# An antibody Fv on the helical face of ribosomal protein L7ae

## The surface under the binder

The target is the 50S ribosomal protein L7ae from Acidaminobacter, a member of a family known for binding RNA. The binder is an antibody Fv that covers a mostly helical, highly polar surface. One stretch of it carries E22, D23, H26, I27 and K30, with R32 in a nearby loop. The other runs from D45 and N46 through K48, D49, R50, N52 and Q53 to A56, S57 and F58. Acidic and basic side chains lie close together here, and greasy patches are small.

Target sequence: MNNAFLTLLGFAQKAGKLVAGEDTVHIALKKRKVKLLIVAGDASDNTKDRANQWKASFNVELLDVLDKDTLSQAIGKSNRALIGVVDQGFATQMLKLNRAPETSESEDALVSESPLDADSMEKTGE

Starting binder, heavy chain then light chain: VH: EVQLVESGGGLIQPGGSLRLSCAASGLTISTYAMSWVRQAPGKGLEWVSVILVLGTKHYADSVKGRFTISRDNSKNTLYLQMNSLRAEDTAVYYCAREGAIGLSWGQGTLVTVSS VL: DIQMTQSPSSLSASVGDRVTITCQASQDINIFLNWYQQKPGKAPKLLIYDASSLETGVPSRFSGSGSGTDFTFTISSLQPEDIATYYCQQERSNPWTFGQGTRLEIK

Predicted starting complex, target first:
Amino acid sequence: MNNAFLTLLGFAQKAGKLVAGEDTVHIALKKRKVKLLIVAGDASDNTKDRANQWKASFNVELLDVLDKDTLSQAIGKSNRALIGVVDQGFATQMLKLNRAPETSESEDALVSESPLDADSMEKTGE
Amino acid sequence: EVQLVESGGGLIQPGGSLRLSCAASGLTISTYAMSWVRQAPGKGLEWVSVILVLGTKHYADSVKGRFTISRDNSKNTLYLQMNSLRAEDTAVYYCAREGAIGLSWGQGTLVTVSS
Amino acid sequence: DIQMTQSPSSLSASVGDRVTITCQASQDINIFLNWYQQKPGKAPKLLIYDASSLETGVPSRFSGSGSGTDFTFTISSLQPEDIATYYCQQERSNPWTFGQGTRLEIK
């Protein structure tokens, strides 16, 4: 699982389908480009709270996995606690590789409900 | 429609206590950072406290140790417990949700601390 | 905490004037700055987000610019209904702090 996930993450980076870093991910979320959020399991409490707030505000799936060093090395960067996947195909495959047995993995993650906060974002995101 | 309705304000003597409530509808408060912002008469907006999505709480230095933010997710309600009140705590208190774009505000509840 | 310093604290201008208000952050906040309008007895109303983006329904005479630590809010041609207090607010990190406000009057 980790090797396949990290390999896929590396492919997504080479394809130009990732954004990394808190501000860059935030801007991409506001433009509705992010299809999946990834937060490092060892990220600070502030970073994890922010990722969970973004999951709700932008109605995107969130993976809380691995650690900063592992994620950063897979994408050829350093000190990255947050990654945004900006391609649905990569996002779908990454979610599939991390599926938990108790969790519905597909349609809830892809369905855009209209949370009240997301309505504001839909008007402003690109 | 998102609505935030504050209540529990009133007149209290210095040293007293009040609990403010903020009833939310059209949103689930446990999924957002929720804050209290106050405004003294004729003055500017002052952040007071926030409870983050995962439950971490932060307070302005001026209220630290006296005020407690909390929420009851089953009632979809945010609280501010205010103890050891002082004259300088006199303000309109707004409940706010930290959204994707800015704050969503309630109408406020007035707290007056006076002898 | 990030401190927001707003200037001027008050301003008088005539209808049709260009009005400029500035806001300075104590540290880099990228573009994550909002501008609010508040009329007496009302909650603040969002006008501009992400430094320069207009909220839906906000007249085009309102604009914002800047990034990093220095930000500007402009009303290109002041209208009577623009009498209010204006606040900047950063949303780069919690706590989401405010400038002290600018009271705008017609004169």

Residues are numbered sequentially along each chain. The structures and the effects on binding are all computed, the latter from how a structure prediction model rates each interface; none is measured.

In the starting design, the heavy chain lies mainly over the D49 to F58 stretch. The light chain faces D23, I27 and K30, where light-chain D50 and E91 form salt bridges with K30 and light-chain R92 forms one with D23. Each design below is compared with the working design, the best so far.

## CDR-H1 and the charged light-chain contacts

Heavy-chain T31L is probably a neutral change, by prediction. In CDR-H1, T31 only grazes target A56, whereas L31 rests firmly against it, and neighboring heavy-chain Y32 also reaches A56. The binder shifts in the model, however, and heavy-chain T56 loses its hydrogen bond to D49. The added nonpolar contact may be offset by that lost polar one. The working design stays as it was.

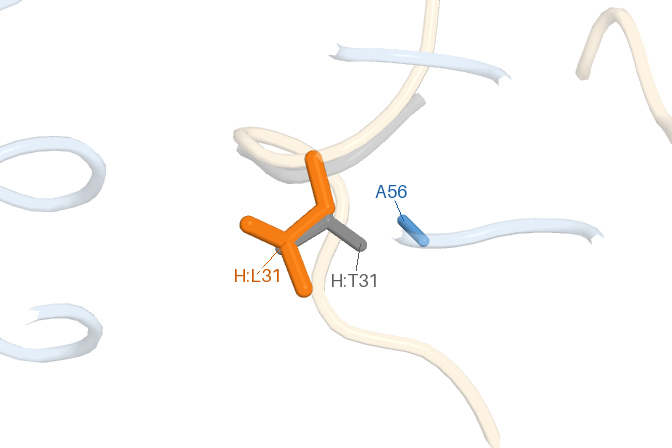
Heavy-chain T31L beside target A56, with the old side chain gray, the new one orange and the target blue; the old binder is laid onto the new pose. Dashes in these pictures mark polar contacts in a single prediction; the text goes by what most predictions agree on, which may be fewer bonds.

Should light-chain R92W be made, recognition of the target is predicted to deteriorate severely. R92, in CDR-L3, lies against D23 and forms a salt bridge with it, while its backbone hydrogen-bonds to R50. With W92, the model no longer places the interface with confidence, so no replacement contacts can be read. Tryptophan is large but uncharged, and losing the positive partner for D23 is a likely part of the cost. The mutation is not carried forward.

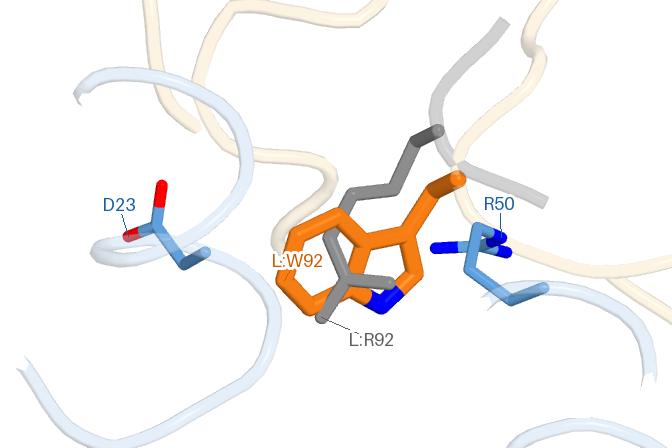
Light-chain R92W, with target residues D23 and R50.

When introduced into this binder, light-chain D50K is predicted to impair binding severely. D50 sits in CDR-L2, where it contacts K30 and pairs with it in a salt bridge. K50 reverses the charge, and again the model gives no dependable placement for the new side chain. Two positive charges facing each other would be expected to repel, which fits the large predicted loss. The working design keeps D50.

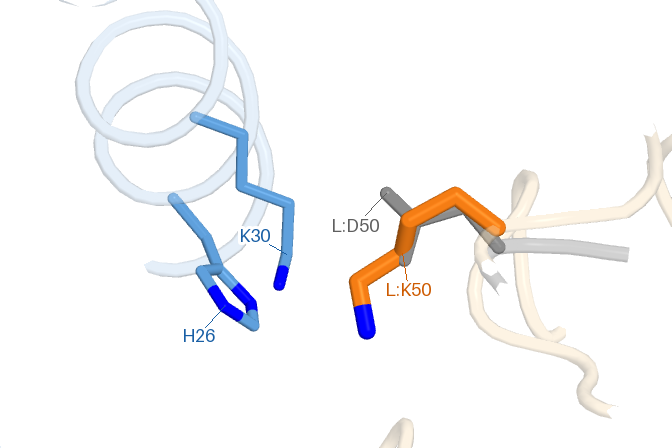
Light-chain D50K, with target residues H26 and K30.

## CDR-H2 over the D45 to Q53 stretch

Heavy-chain L54S is expected to leave binding as is. L54, in CDR-H2, covers K48, D49 and N52, and its backbone hydrogen-bonds to D49. S54 keeps the backbone bond and adds a side-chain hydrogen bond to D49, but gives up the broad nonpolar contact. The binder also shifts, and T56 loses its own bond to D49. A polar gain balanced by these losses is a plausible reading. The working design is unchanged.

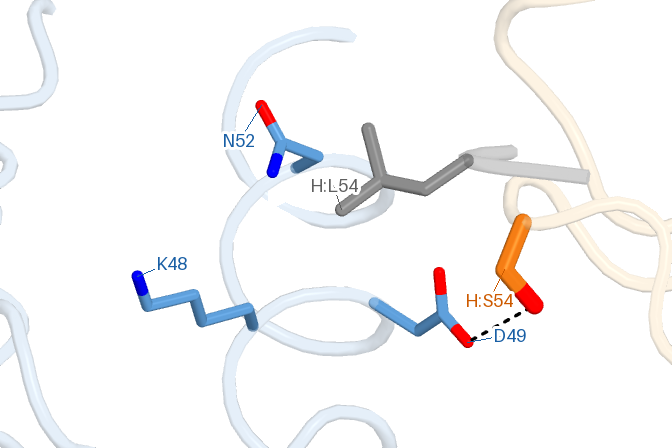
Heavy-chain L54S, with target residues K48, D49 and N52.

In our computational screen, heavy-chain T56R is predicted to strengthen binding. T56, also in CDR-H2, makes one hydrogen bond to D49. The longer R56 forms a salt bridge with D49, hydrogen-bonds to N46 and lies against D45. A positive side chain suits this acidic corner, which probably accounts for much of the gain. The binder shifts as well, and heavy-chain Y32 now touches A56, so the benefit may not belong to R56 alone. This design becomes the working design.

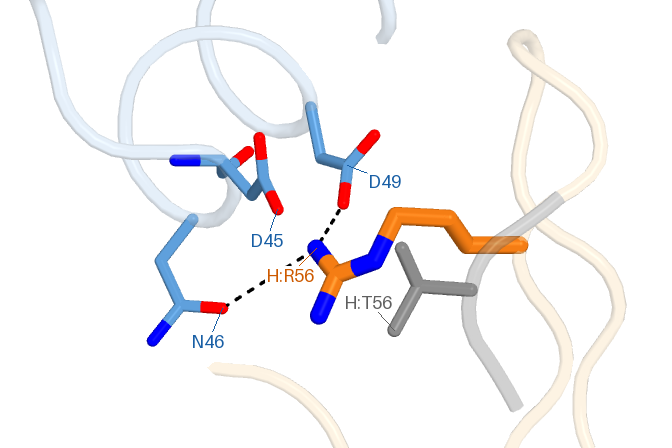
Heavy-chain T56R, with target residues D45, N46 and D49.

Summed up in a word, heavy-chain L54M is predicted to be neutral. With R56 in place, L54 contacts K48 and N52. M54 keeps both and touches D49 too. The two side chains are similar in size and both nonpolar, so the exchange probably offers the target little that is new. Together with L54S, it suggests that this position tolerates some variety. L54 remains in the working design.

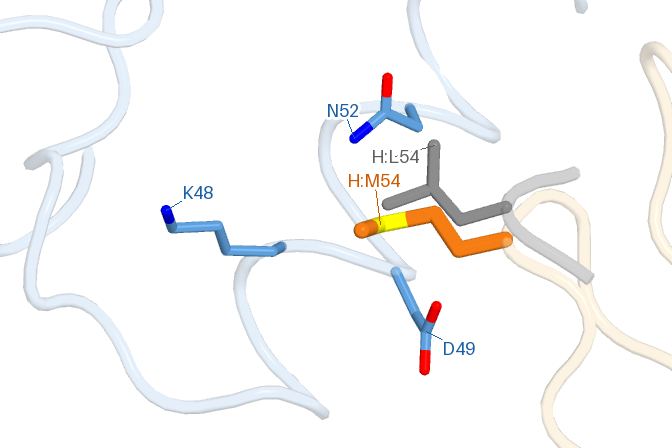
Heavy-chain L54M, with target residues K48, D49 and N52.

## Light-chain D50 again, then heavy-chain V53

Light-chain D50Q is probably a worse binder, by prediction, though the loss is smaller than the one predicted for D50K. Q50 still rests against K30, but it carries no charge and the salt bridge is gone. Contact without charge pairing therefore seems insufficient at this position. The close approach of light-chain R92 to R50, two like charges, also disappears, yet that does not rescue the design. D50 is kept.

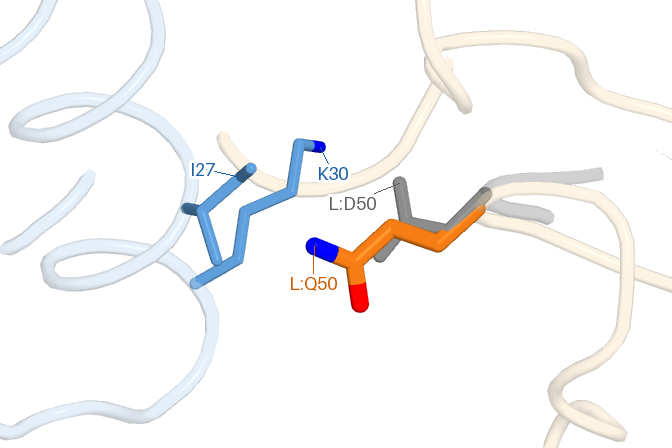
Light-chain D50Q, with target residues I27 and K30.

Should heavy-chain V53T be made, recognition of the target is predicted to continue unaltered. V53, in CDR-H2, lies against N52 and Q53. T53 has nearly the same size and keeps the contact with N52, but no longer rests on Q53. The lost contact appears to matter little, perhaps because the two side chains fill similar space. The working design retains V53.

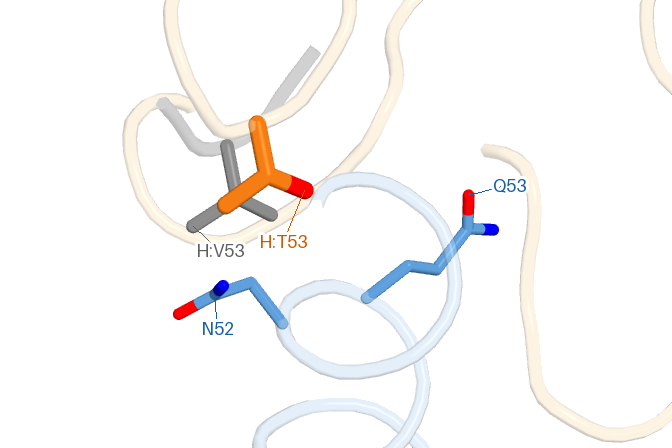
Heavy-chain V53T, with target residues N52 and Q53.

## CDR-H3 and the neighboring edge of CDR-L3

When introduced into this binder, heavy-chain E98S is predicted to impair binding severely. E98 is in CDR-H3, and its listed contact is a backbone hydrogen bond to Q53. S98 makes the same backbone bond, so the direct contacts do not explain the size of the loss. Serine is smaller and uncharged, but the model does not show which of these differences matters. E98 stays.

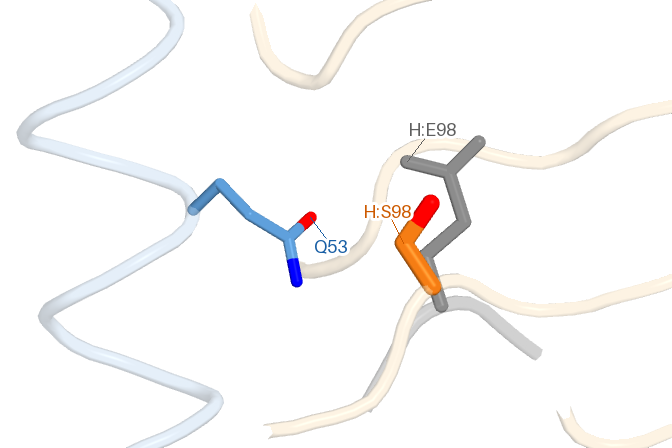
Heavy-chain E98S, with target residue Q53.

Heavy-chain I101F is expected to improve binding. I101, further along CDR-H3, makes only marginal contact with K30. F101 lies against K30 and also reaches K123, near the target's C-terminal end. The larger aromatic side chain can cover more of these lysines than isoleucine does, a likely source of the gain. This design becomes the working design, now carrying both R56 and F101 in the heavy chain.

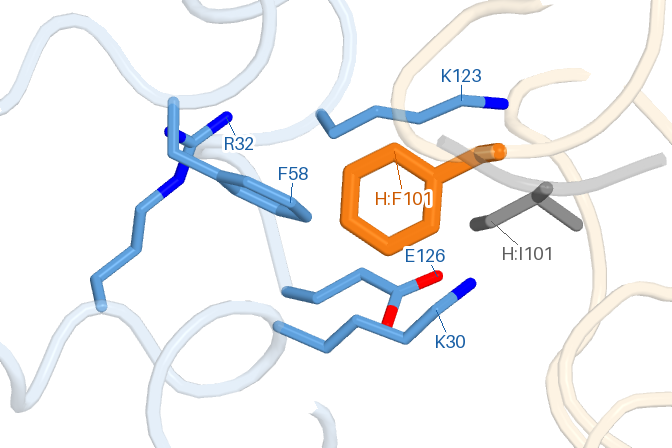
Heavy-chain I101F, with target residues K30, R32, F58, K123 and E126.

In our computational screen, heavy-chain A100G is predicted to leave binding unchanged. In CDR-H3, A100 rests against S57 and F58, and its backbone hydrogen-bonds to K30 and D119. G100 keeps only the bond to K30. Elsewhere, heavy-chain F101 moves onto F58 and L54 regains contact and a backbone hydrogen bond with D49, while light-chain N30 no longer lies against D23. These gains may compensate for the lost contacts. A100 is retained.

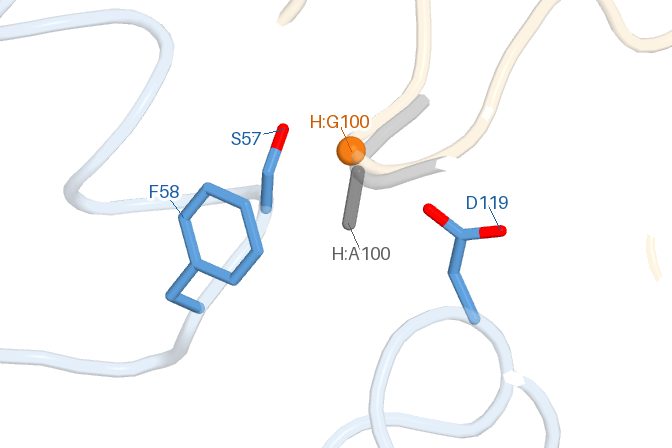
Heavy-chain A100G, with target residues S57, F58 and D119.

In a word, light-chain S93K is predicted to be neutral. S93, in CDR-L3, comes only marginally near R50, and K93 does no more. A second positive charge beside R50 might be expected to hurt, but so slight a contact probably gives it little influence. The working design keeps S93.

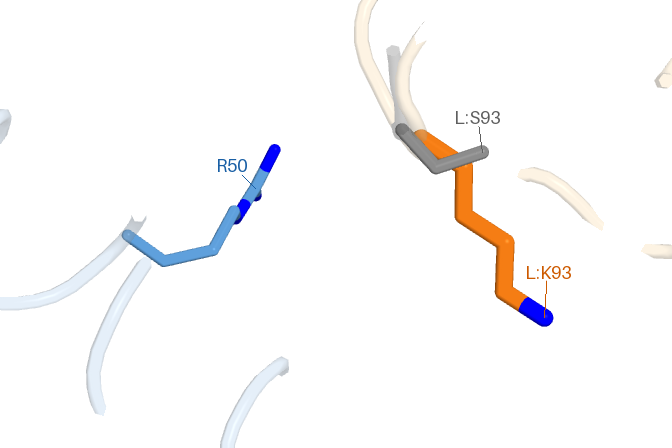
Light-chain S93K, with target residue R50.

Heavy-chain G99N is probably a worse binder, by prediction. G99, in CDR-H3, brushes Q53, S57 and D119 without a firm contact. N99 is left with a light touch on S57 alone. Asparagine brings a side chain where glycine has almost none, and this added bulk may fit poorly in the loop. The polar group gains no recorded hydrogen bond in return. The working design keeps G99.

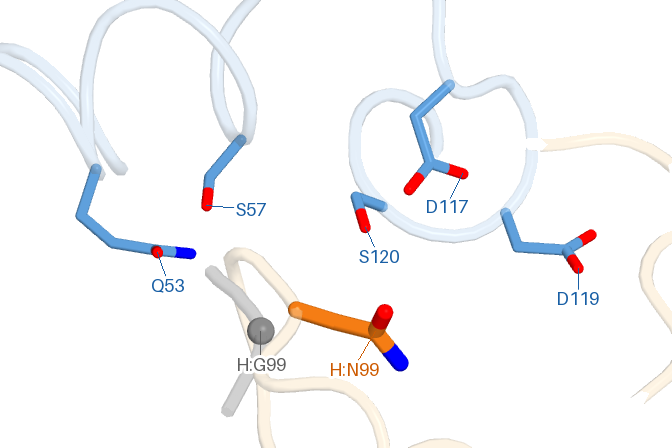
Heavy-chain G99N, with target residues Q53, S57, D117, D119 and S120.

Should heavy-chain R97K be made, recognition of the target is predicted to continue unaltered. R97, at the start of CDR-H3, has a faint contact with D119, and K97 has no steady contact with the target. Light-chain N30 also stops resting against D23. Both side chains are positively charged, and the original contact is weak, so little appears to be at stake. R97 is kept.

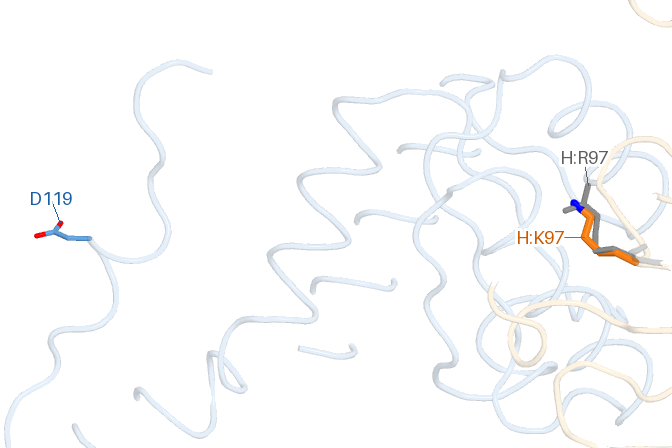
Heavy-chain R97K, with target residue D119.

When introduced into this binder, heavy-chain E98Y is predicted to improve binding. E98 again offers a backbone hydrogen bond to Q53. Y98 loses that bond and only skims Q53, while heavy-chain A33 and V53 also give up contacts there. In exchange, light-chain N94 forms a hydrogen bond to Q53. The listed contacts do not fully explain the gain; tyrosine's larger aromatic side chain may help in ways they do not capture. This design becomes the working design.

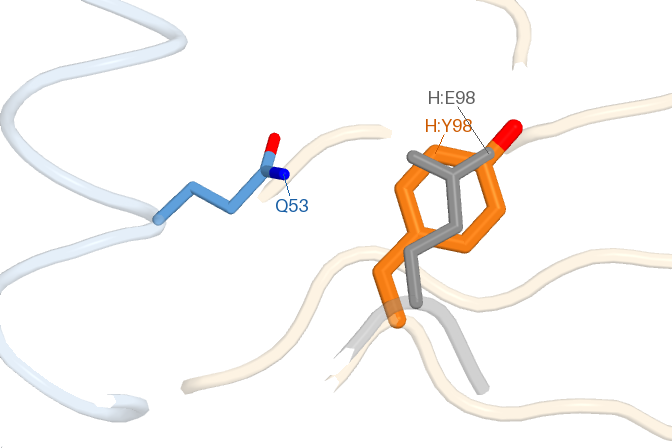
Heavy-chain E98Y, with target residue Q53.

## The final interface and what the target favors

The overall best design combines heavy-chain T56R, I101F and E98Y, and is predicted to bind far better than the starting binder.

Final binder, heavy chain then light chain: VH: EVQLVESGGGLIQPGGSLRLSCAASGLTISTYAMSWVRQAPGKGLEWVSVILVLGRKHYADSVKGRFTISRDNSKNTLYLQMNSLRAEDTAVYYCARYGAFGLSWGQGTLVTVSS VL: DIQMTQSPSSLSASVGDRVTITCQASQDINIFLNWYQQKPGKAPKLLIYDASSLETGVPSRFSGSGSGTDFTFTISSLQPEDIATYYCQQERSNPWTFGQGTRLEIK

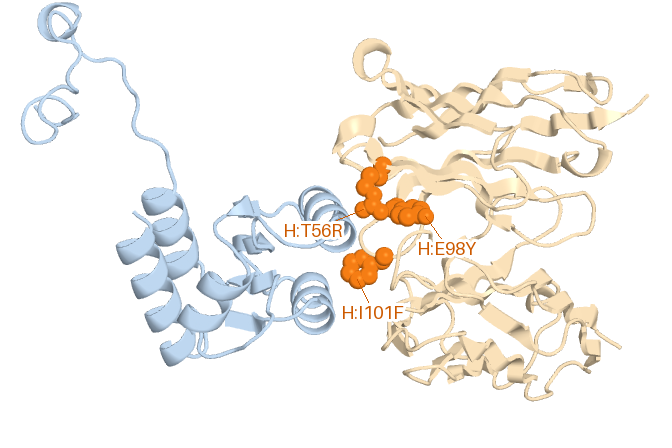
The whole final complex, with the target pale blue, the binder pale orange and the side chains that differ from the start shown as orange spheres.

The predictions favor a binder that matches the target's charges. At light-chain position 50, they favor a negative side chain facing K30: neutral glutamine is predicted to be worse, and positive lysine far worse. Light-chain E91 adds a second salt bridge to K30, although it is never varied. At light-chain position 92, arginine paired with D23 is favored over tryptophan, the only alternative examined.

Across CDR-H2, a long, positive side chain at heavy-chain position 56 suits D45, N46 and D49, with the caution that the binder shifts when it is introduced. Positions 53 and 54 are more forgiving: threonine replaces valine, and serine or methionine replaces leucine, with little predicted effect.

In CDR-H3, the predictions favor an aromatic side chain at position 101 against K30; the contact with K123 seen when F101 is introduced is absent from the final interface. Position 98 favors tyrosine over glutamate and disfavors serine, for reasons the contacts leave open. Glycine is favored over asparagine at position 99, while alanine and glycine are nearly equivalent at position 100.

The main things to avoid are a positive charge facing K30, the loss of the positive partner for D23, and added bulk at heavy-chain position 99. Changes at the margins, such as heavy-chain R97K or light-chain S93K, are predicted to matter little.